Client: The target is a PqqD family protein from Sphingomonadales: MIVTEKCPSAYVETEIDGESVLMKLSDGKFYSLRDSGLAIWTAIDGVRDRDAIVTVVADDYDVAPGDVEADVLAFINSLTDAGLIAERRLS

The starting nanobody, numbered sequentially, is: QVQLQESGGGLVQAGGSLRLSCAASGTIIAIDKTGWYRQAPGKEREFVATIKLFSRKSYADSVKGRFTISRDNAKNTVYLQMNSLKPEDTAVYYCAVGLFKDIPLDYWGQGTQVTVSS

Predicted complex (target, then binder):
Amino acid sequence: MIVTEKCPSAYVETEIDGESVLMKLSDGKFYSLRDSGLAIWTAIDGVRDRDAIVTVVADDYDVAPGDVEADVLAFINSLTDAGLIAERRLS
Amino acid sequence: QVQLQESGGGLVQAGGSLRLSCAASGTIIAIDKTGWYRQAPGKEREFVATIKLFSRKSYADSVKGRFTISRDNAKNTVYLQMNSLKPEDTAVYYCAVGLFKDIPLDYWGQGTQVTVSS
């Protein structure tokens, strides 16, 4: 089972009025996560795998998992590429 | 870093159509929102259209009903279909990605020229 977890050593996070603002420590860039991006970010808890994240986000938006799966996975891939999250294998 | 490449611009007569493409490559930062913006000579850059995750779209009033934004996740490409073009649509069109509150955004393409003749 491969879970998705945040890399807190890579960024500083501040939550303001339905927004999470991240500053990536390696380059000082800011990321503002709101709405669907925030929903995906919030669902990443180090326990859920990708399928579980898709399911939780789909439930949040009252839609079928297939309607959001491609967007959720692409967003997760983007976060991984930025070094803000990682995947970890559980035994 | 993210690299954005616009294409599909050109010269077209009024009433014509063009489809712009914005292909993203390189290190792709988490992208909730992709937008199209345009700038005519001597004017400020103005909003045209955006697409958010889950296919949520917004348009400037001046293009609503004529322009359509769409996304192909498999190709990392966002499109702007421009129909019923008018001379006032003449501008350099830029795609951009970034934070919701950073319009104009952190990552911009080089721009593609659209010229609409009467």
């Amino acid at each position: 089972m491969i879970v998705t977890e945040k890399c807190p050593s890579a960024y500083v996070e501040t939550e303001i009025d339905g927004e999470s603002v991240l500053m990536k420590l390696s380059d000082g860039k800011f990321y503002s996560l709101r709405d669907s991006g925030l929903a995906i970010w919030t669902a990443i808890d180090g326990v859920r795998d990708r399928d579980a994240i898709v399911t939780v986000v789909a439930d949040d938006y009252d839609v079928a998992p297939g309607d959001v799966e491609a967007d959720v996975l692409a967003f997760i891939n983007s976060l991984t590429d930025a070094g803000l999250i990682a995947e970890r294998r559980l035994s | 870093q993210v690299q954005l490449q616009e294409s599909g611009g050109g010269l077209v007569q009024a009433g014509g159509s063009l489809r712009l493409s914005c292909a993203a490559s390189g290190t792709i930062i988490a992208i909730d929102k992709t937008g199209w913006y345009r700038q005519a000579p001597g004017k400020e850059r103005e909003f045209v259209a955006t697409i958010k995750l889950f296919s949520r779209k917004s348009y400037a009033d001046s293009v609503k009903g004529r322009f359509t934004i769409s996304r192909d996740n498999a190709k990392n490409t966002v499109y702007l279909q421009m129909n019923s073009l008018k001379p006032e649509d003449t501008a350099v069109y830029y795609c951009a990605v970034g934070l919701f509150k950073d319009i104009p955004l952190d990552y911009w393409g080089q721009g593609t020229q659209v010229t609409v003749s009467s």

Consultant: All structures and outcomes here are computed predictions, not measurements.

Client: What do the binder replacements I28Q and I29S in CDR1 do with F54Y in CDR2?

Consultant: The starting design, our baseline, has no reliable pose, so its residues have no known partners. This variant ranks worse, and its placement is just as uncertain.

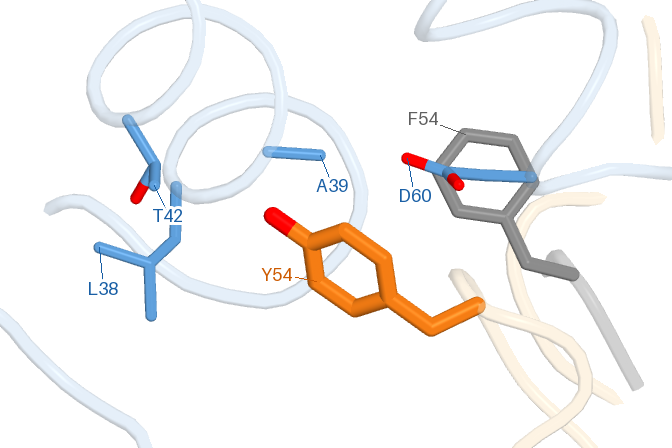
F54Y near target L38, A39, T42 and D60, old binder overlaid on the new pose, with the old side chain gray, the new orange and target residues blue. Each close-up shows one of several predicted models, with close polar atoms joined by dashes; the text counts only contacts that most of the models share.

Client: What about I29M with F54D?

Consultant: The pair is predicted to be harmful. It trades an aromatic ring for a charge, but there is no dependable structure to explain the result.

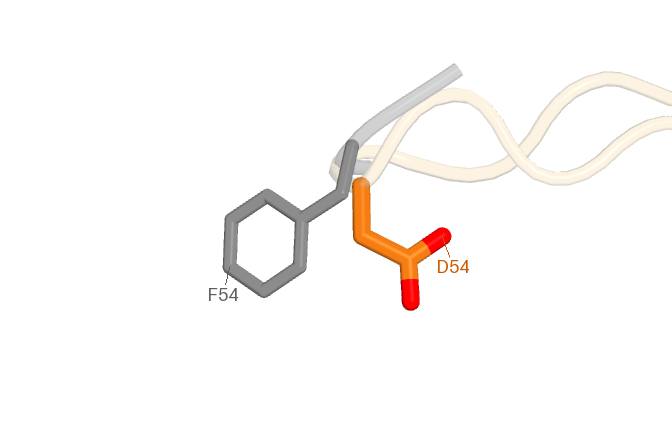
F54D, old binder overlaid on the new pose, with no target residue near enough to draw.

Client: And I28T and A30M in CDR1, plus R56D in CDR2?

Consultant: They are predicted to be harmless, ranking about level with the baseline, which stays. Contacts do emerge: binder T28 rests on target A82, while binder M30 lies against target A74 and F75 and makes a backbone hydrogen bond to S78. Binder D56 finds no lasting partner.

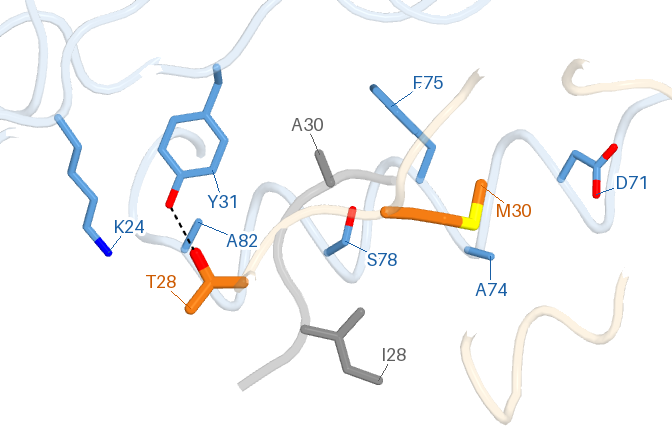
A30M and I28T near target A74, F75, S78 and A82.

Client: Suppose we combine I28L and F54W with Y107F in CDR3?

Consultant: That variant is predicted to bind worse. All three new side chains are hydrophobic, yet no clear binding mode appears.

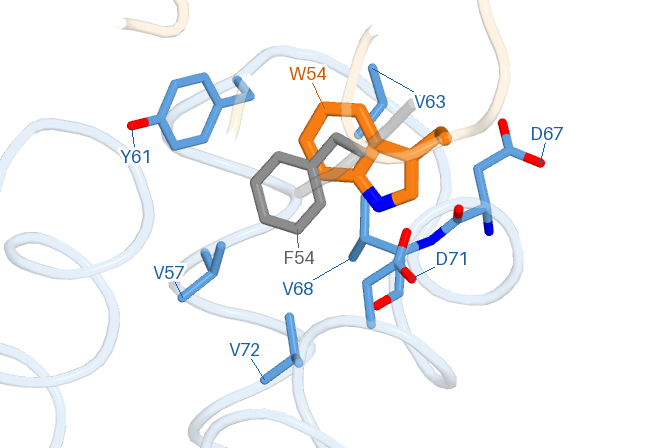
F54W near target V57, Y61, V68 and V72.

Client: How does a tyrosine in each loop fare, with A30Y, F54Y and L99Y?

Consultant: It ranks worse. Tyrosine can both pack and hydrogen-bond, but the model remains unsure where this binder sits.

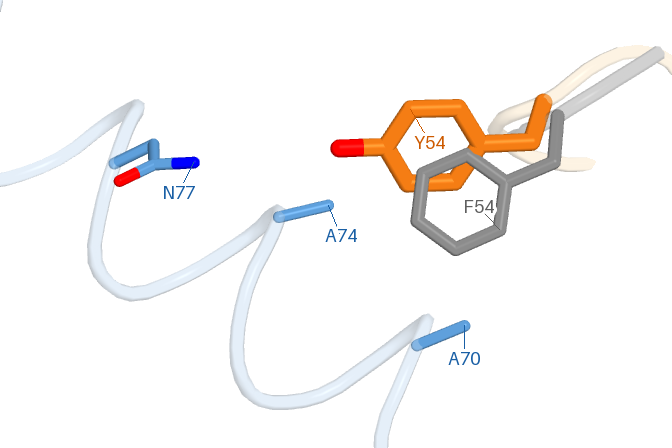
F54Y near target A70, A74 and N77, old binder overlaid on the new pose.

Client: What of L53F in CDR2 and L99T in CDR3?

Consultant: Replacing these leucines is predicted to be harmful. The pose stays unresolved, leaving the reason open.

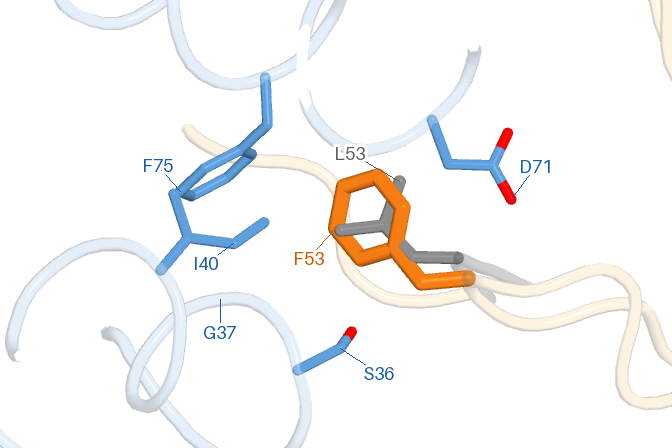
L53F near target S36, G37, I40 and F75.

Client: Take three neighbors in CDR2: L53D, F54Y and S55I.

Consultant: Binding is predicted to be worse, again without trustworthy contacts to interpret.

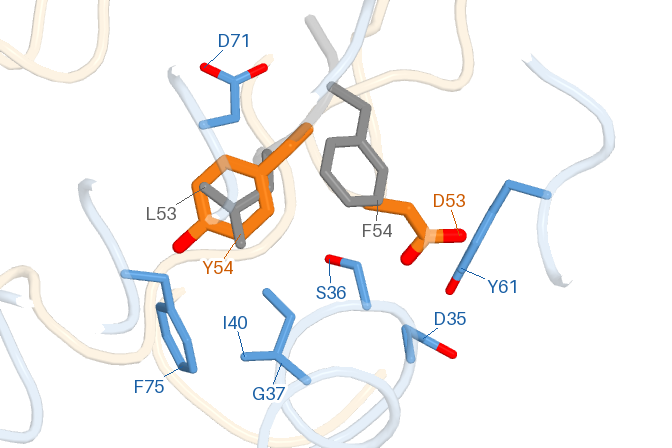
F54Y and L53D near target D35, S36, Y61 and D71.

Client: And R56K, with F100V and D106V in CDR3?

Consultant: This set ranks worse. It keeps one positive charge while removing a ring and an acid, and yields no settled complex.

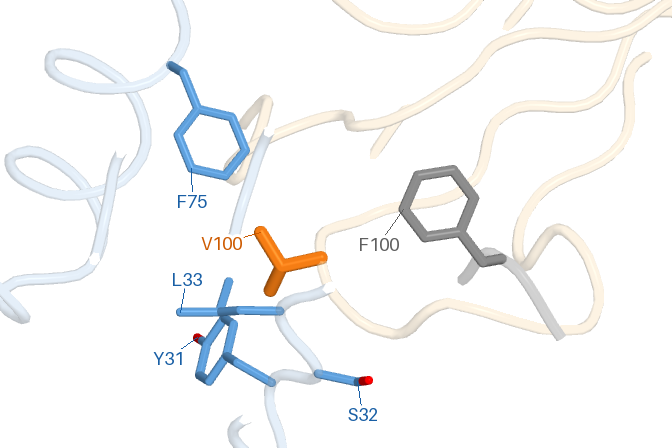
F100V near target Y31, S32, L33 and F75, old binder overlaid on the new pose.

Client: What happens with D32T in CDR1, S55E and L99D?

Consultant: Together they are predicted to be harmful. The binder becomes more acidic, but without a credible pose I cannot say whether charge is responsible.

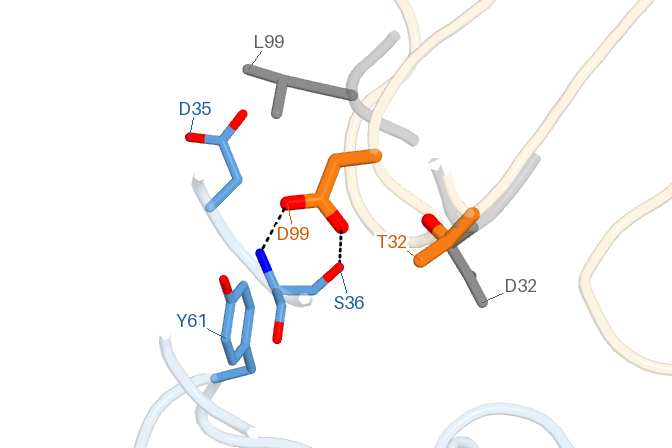
L99D and D32T near target D35, S36 and Y61, old binder overlaid on the new pose.

Client: How about I29F, S55N and P104G, one in each loop?

Consultant: This variant is predicted to bind far better and becomes the baseline. It has a defined pose, with binder F29 nestled against target Y31 on a strand and S78, L79 and A82 on a helix. Binder N55 only grazes target D71, and binder G104 has no consistent contact. A ring covering that largely hydrophobic patch is a plausible explanation, though glycine may also let CDR3 rearrange, and neither effect is isolated.

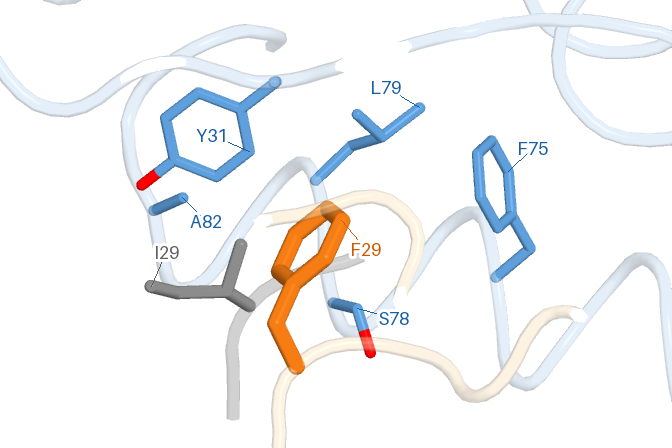
I29F near target Y31, F75, S78, L79 and A82.

Client: From there, what do D32W, L53F and F100D do?

Consultant: Binder D32 sits near the like-charged target D35, and binder L53 touches target S36 and D71. Binder F100 lies against target L33, G37 and F75, its backbone pairing with S32. The variant ranks far worse, and the pose is no longer reliable. Putting a charge where a ring meets nonpolar surface is probably costly, although the two bulkier residues could also interfere.

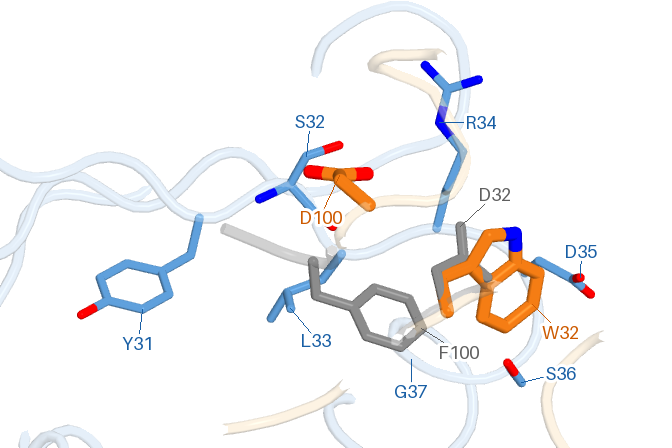
F100D and D32W near target L33, R34, D35 and G37, overlaid on the baseline pose.

Client: And F29S, D32L and F100T?

Consultant: These remove the binder's rings from the target's L79 and L33 patches, along with the acid near target D35. They are predicted to be very harmful, and no convincing pose survives. Serine and threonine are likely too small and polar to cover those surfaces.

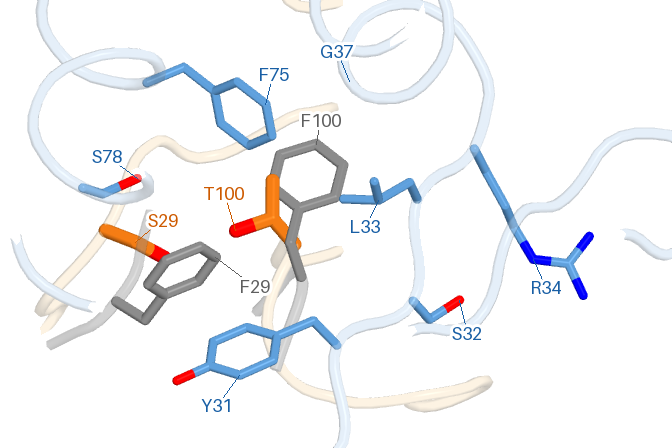
F100T and F29S near target Y31, L33, F75 and S78.

Client: What about F29Q with F54L?

Consultant: Binder F29 covers the patch around target L79. Binder F54 sits among the target's helical residues S36, V57, Y61, V68, D71 and V72, with a backbone hydrogen bond to D71. Predicted binding is far worse, and the placement becomes uncertain. Both rings may be anchors, but this pair cannot separate their contributions.

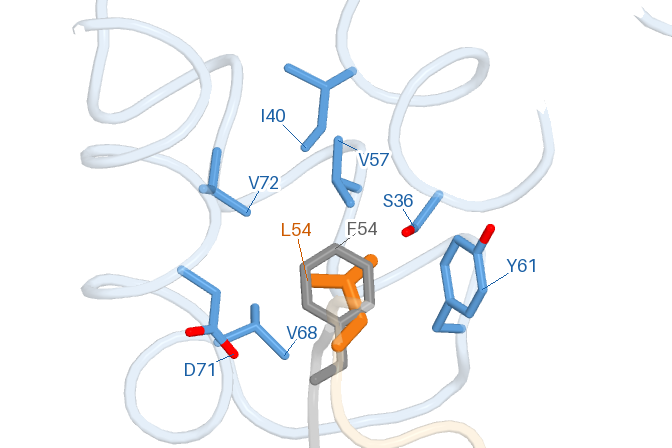
F54L near target V57, Y61, V68 and V72.

Client: Suppose F54L comes with A30V and K101E instead?

Consultant: Besides binder F54 in its pocket, this changes binder A30, which touches target F75, and binder K101, which lies against target Y31 and the like-charged K29. The variant ranks far worse.

Binder L54 no longer reaches target V57 or V72, and binder E101 keeps only target Y31. Binder R56 also loses its salt bridge to target D35 and hydrogen bond to S36. Binder V30 and L53 gain backbone hydrogen bonds to target S78 and S36, respectively, apparently without compensating. Leucine may underfill the pocket and let CDR2 shift.

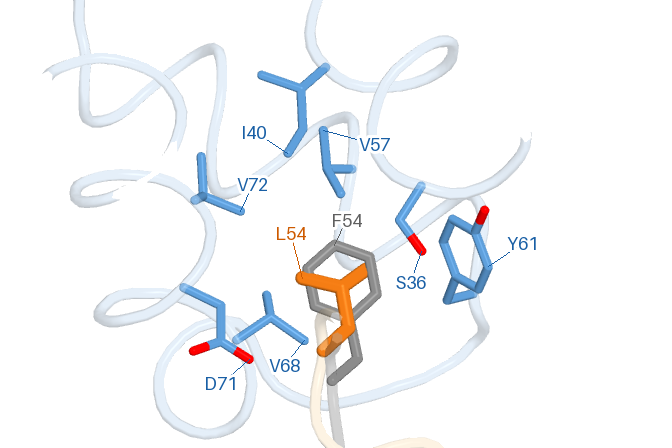
F54L near target S36, V57, Y61, V68 and V72.

Client: How do K52R, R56P and F100D fare?

Consultant: Binder K52 and R56 both form salt bridges with D35 in a target loop, R56 also meets target S36 and Y61, and binder F100 covers target L33. The combination is predicted to be very harmful, leaving no dependable pose. Proline cannot keep a salt bridge and aspartate suits the nonpolar patch poorly, so K52R need not be to blame.

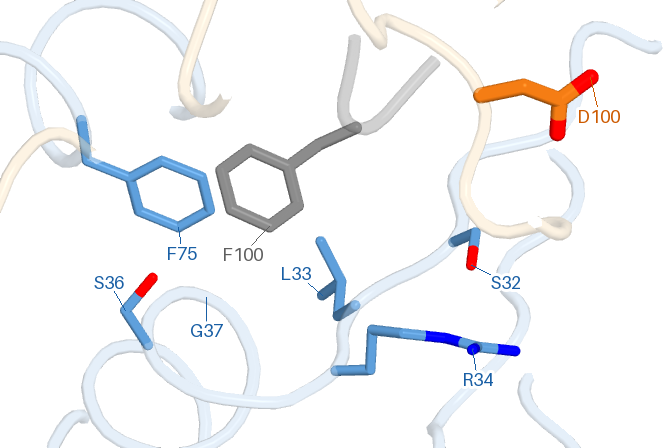
F100D near target L33, G37 and F75, overlaid on the baseline pose.

Client: And F54H, N55T and D102T?

Consultant: Binder F54 fills the helical pocket, binder N55 brushes target D71, and binder D102 pairs backbones with target F30. This variant is predicted to bind far worse, with no clear pose. Histidine retains a ring, but is perhaps too polar for a valine-lined pocket.

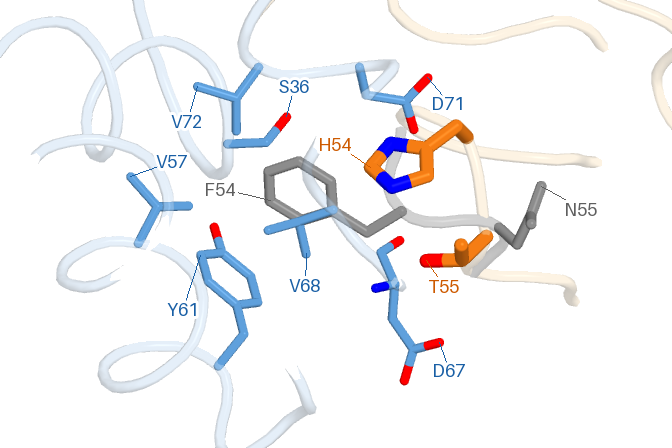
F54H and N55T near target V57, Y61, V68 and D71, overlaid on the baseline pose.

Client: What do G98R, K101R and D102G do in CDR3?

Consultant: Binder G98 has no regular partner, K101 lies on target K29 and Y31, and D102 has its backbone bond to target F30. The set is predicted to be helpful and is carried forward as the baseline.

Binder G102 now pairs with the backbones of both target F30 and S32, so glycine's flexibility may improve the fit along the strand. Binder R101 keeps target Y31, while binder I103 loses target S32. Binder R98 and R101 sit near the positive target R34 and K29, so their charges offer no obvious explanation.

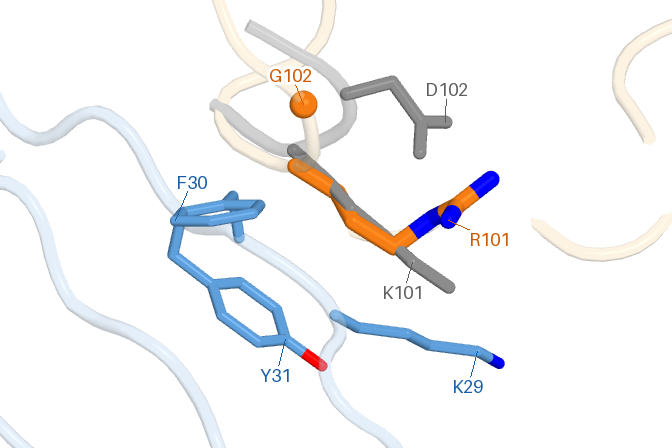
K101R and D102G near target K29, F30 and Y31.

Client: What about K52Y, R101N and I103F?

Consultant: Binder K52 bridges to target D35, while binder R101 and I103 rest on target Y31 and F30, respectively. The result ranks far worse. Binder Y52 hardly reaches target D35, and binder N101 stays on target Y31. Binder F103 adds target V21, and binder F54 adds target I40. The lost salt bridge may outweigh that extra packing, though the other replacements could contribute.

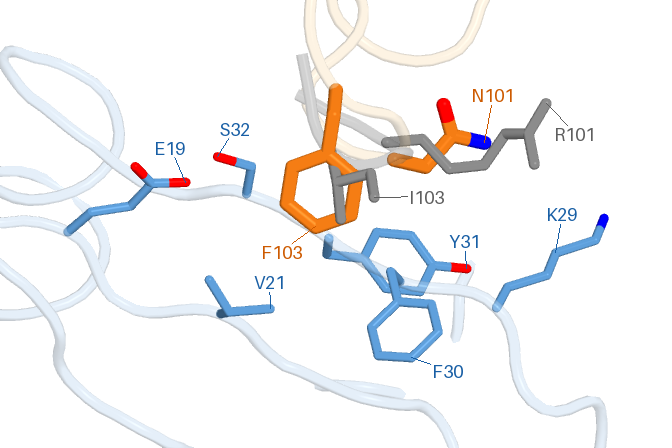
R101N and I103F near target V21, K29, F30 and Y31.

Client: And L53M with F100Y?

Consultant: Binder L53 touches target S36 and D71, and binder F100 covers target L33, G37 and F75. The variant is predicted to bind better and becomes the baseline. Binder M53 keeps those contacts and extends to target I40. Binder Y100 retains the ring's packing and the backbone pairing with target S32, adding contact with R34 and hydrogen bonds to the backbones of R34 and G37. Both seem to extend an existing fit, and neither can be credited alone.

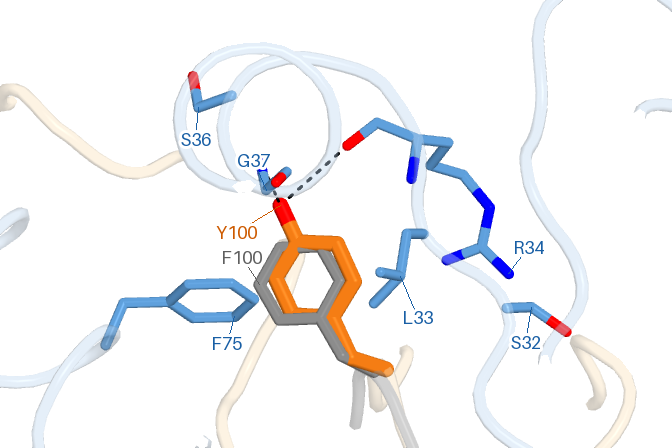
F100Y near target S32, L33, R34, G37 and F75.

Client: Which design is best overall?

Consultant: That last variant, which ranks far better than the start and has a confidently modelled interface. It carries I29F, L53M, S55N, G98R, F100Y, K101R, D102G and P104G: QVQLQESGGGLVQAGGSLRLSCAASGTIFAIDKTGWYRQAPGKEREFVATIKMFNRKSYADSVKGRFTISRDNAKNTVYLQMNSLKPEDTAVYYCAVRLYRGIGLDYWGQGTQVTVSS

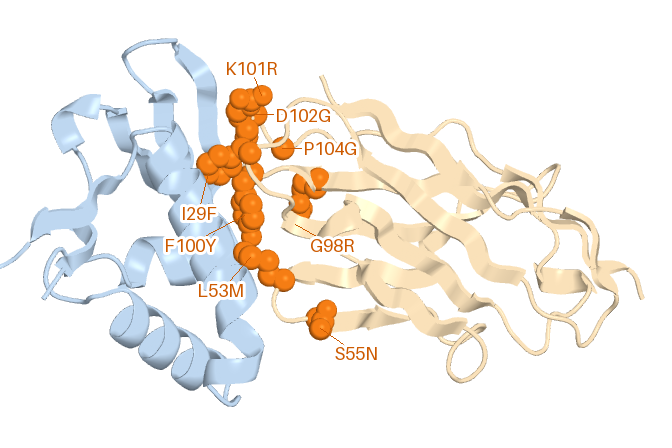
The final complex, target pale blue and binder pale orange, with side chains that differ from the start as orange spheres.

Client: So what does this target want from a binder?

Consultant: The predictions favor three aromatic anchors: binder F29 against target Y31, F75, L79 and A82; binder F54 among target V57, Y61, V68 and V72; and binder Y100 over target L33, where its hydroxyl can reach nearby backbone. A flexible hydrophobic residue at binder 53 suits target I40, and glycine at binder 102 suits pairing with the target strand.

They also favor complementary charges: binder K52 and R56 at target D35, binder framework R71 at target D71, and binder D32 at target R34. Avoid shrinking the anchors, swapping them for strongly polar residues, or giving up the salt bridges to target D35. Because every variant combines replacements, these preferences for individual positions remain inferences.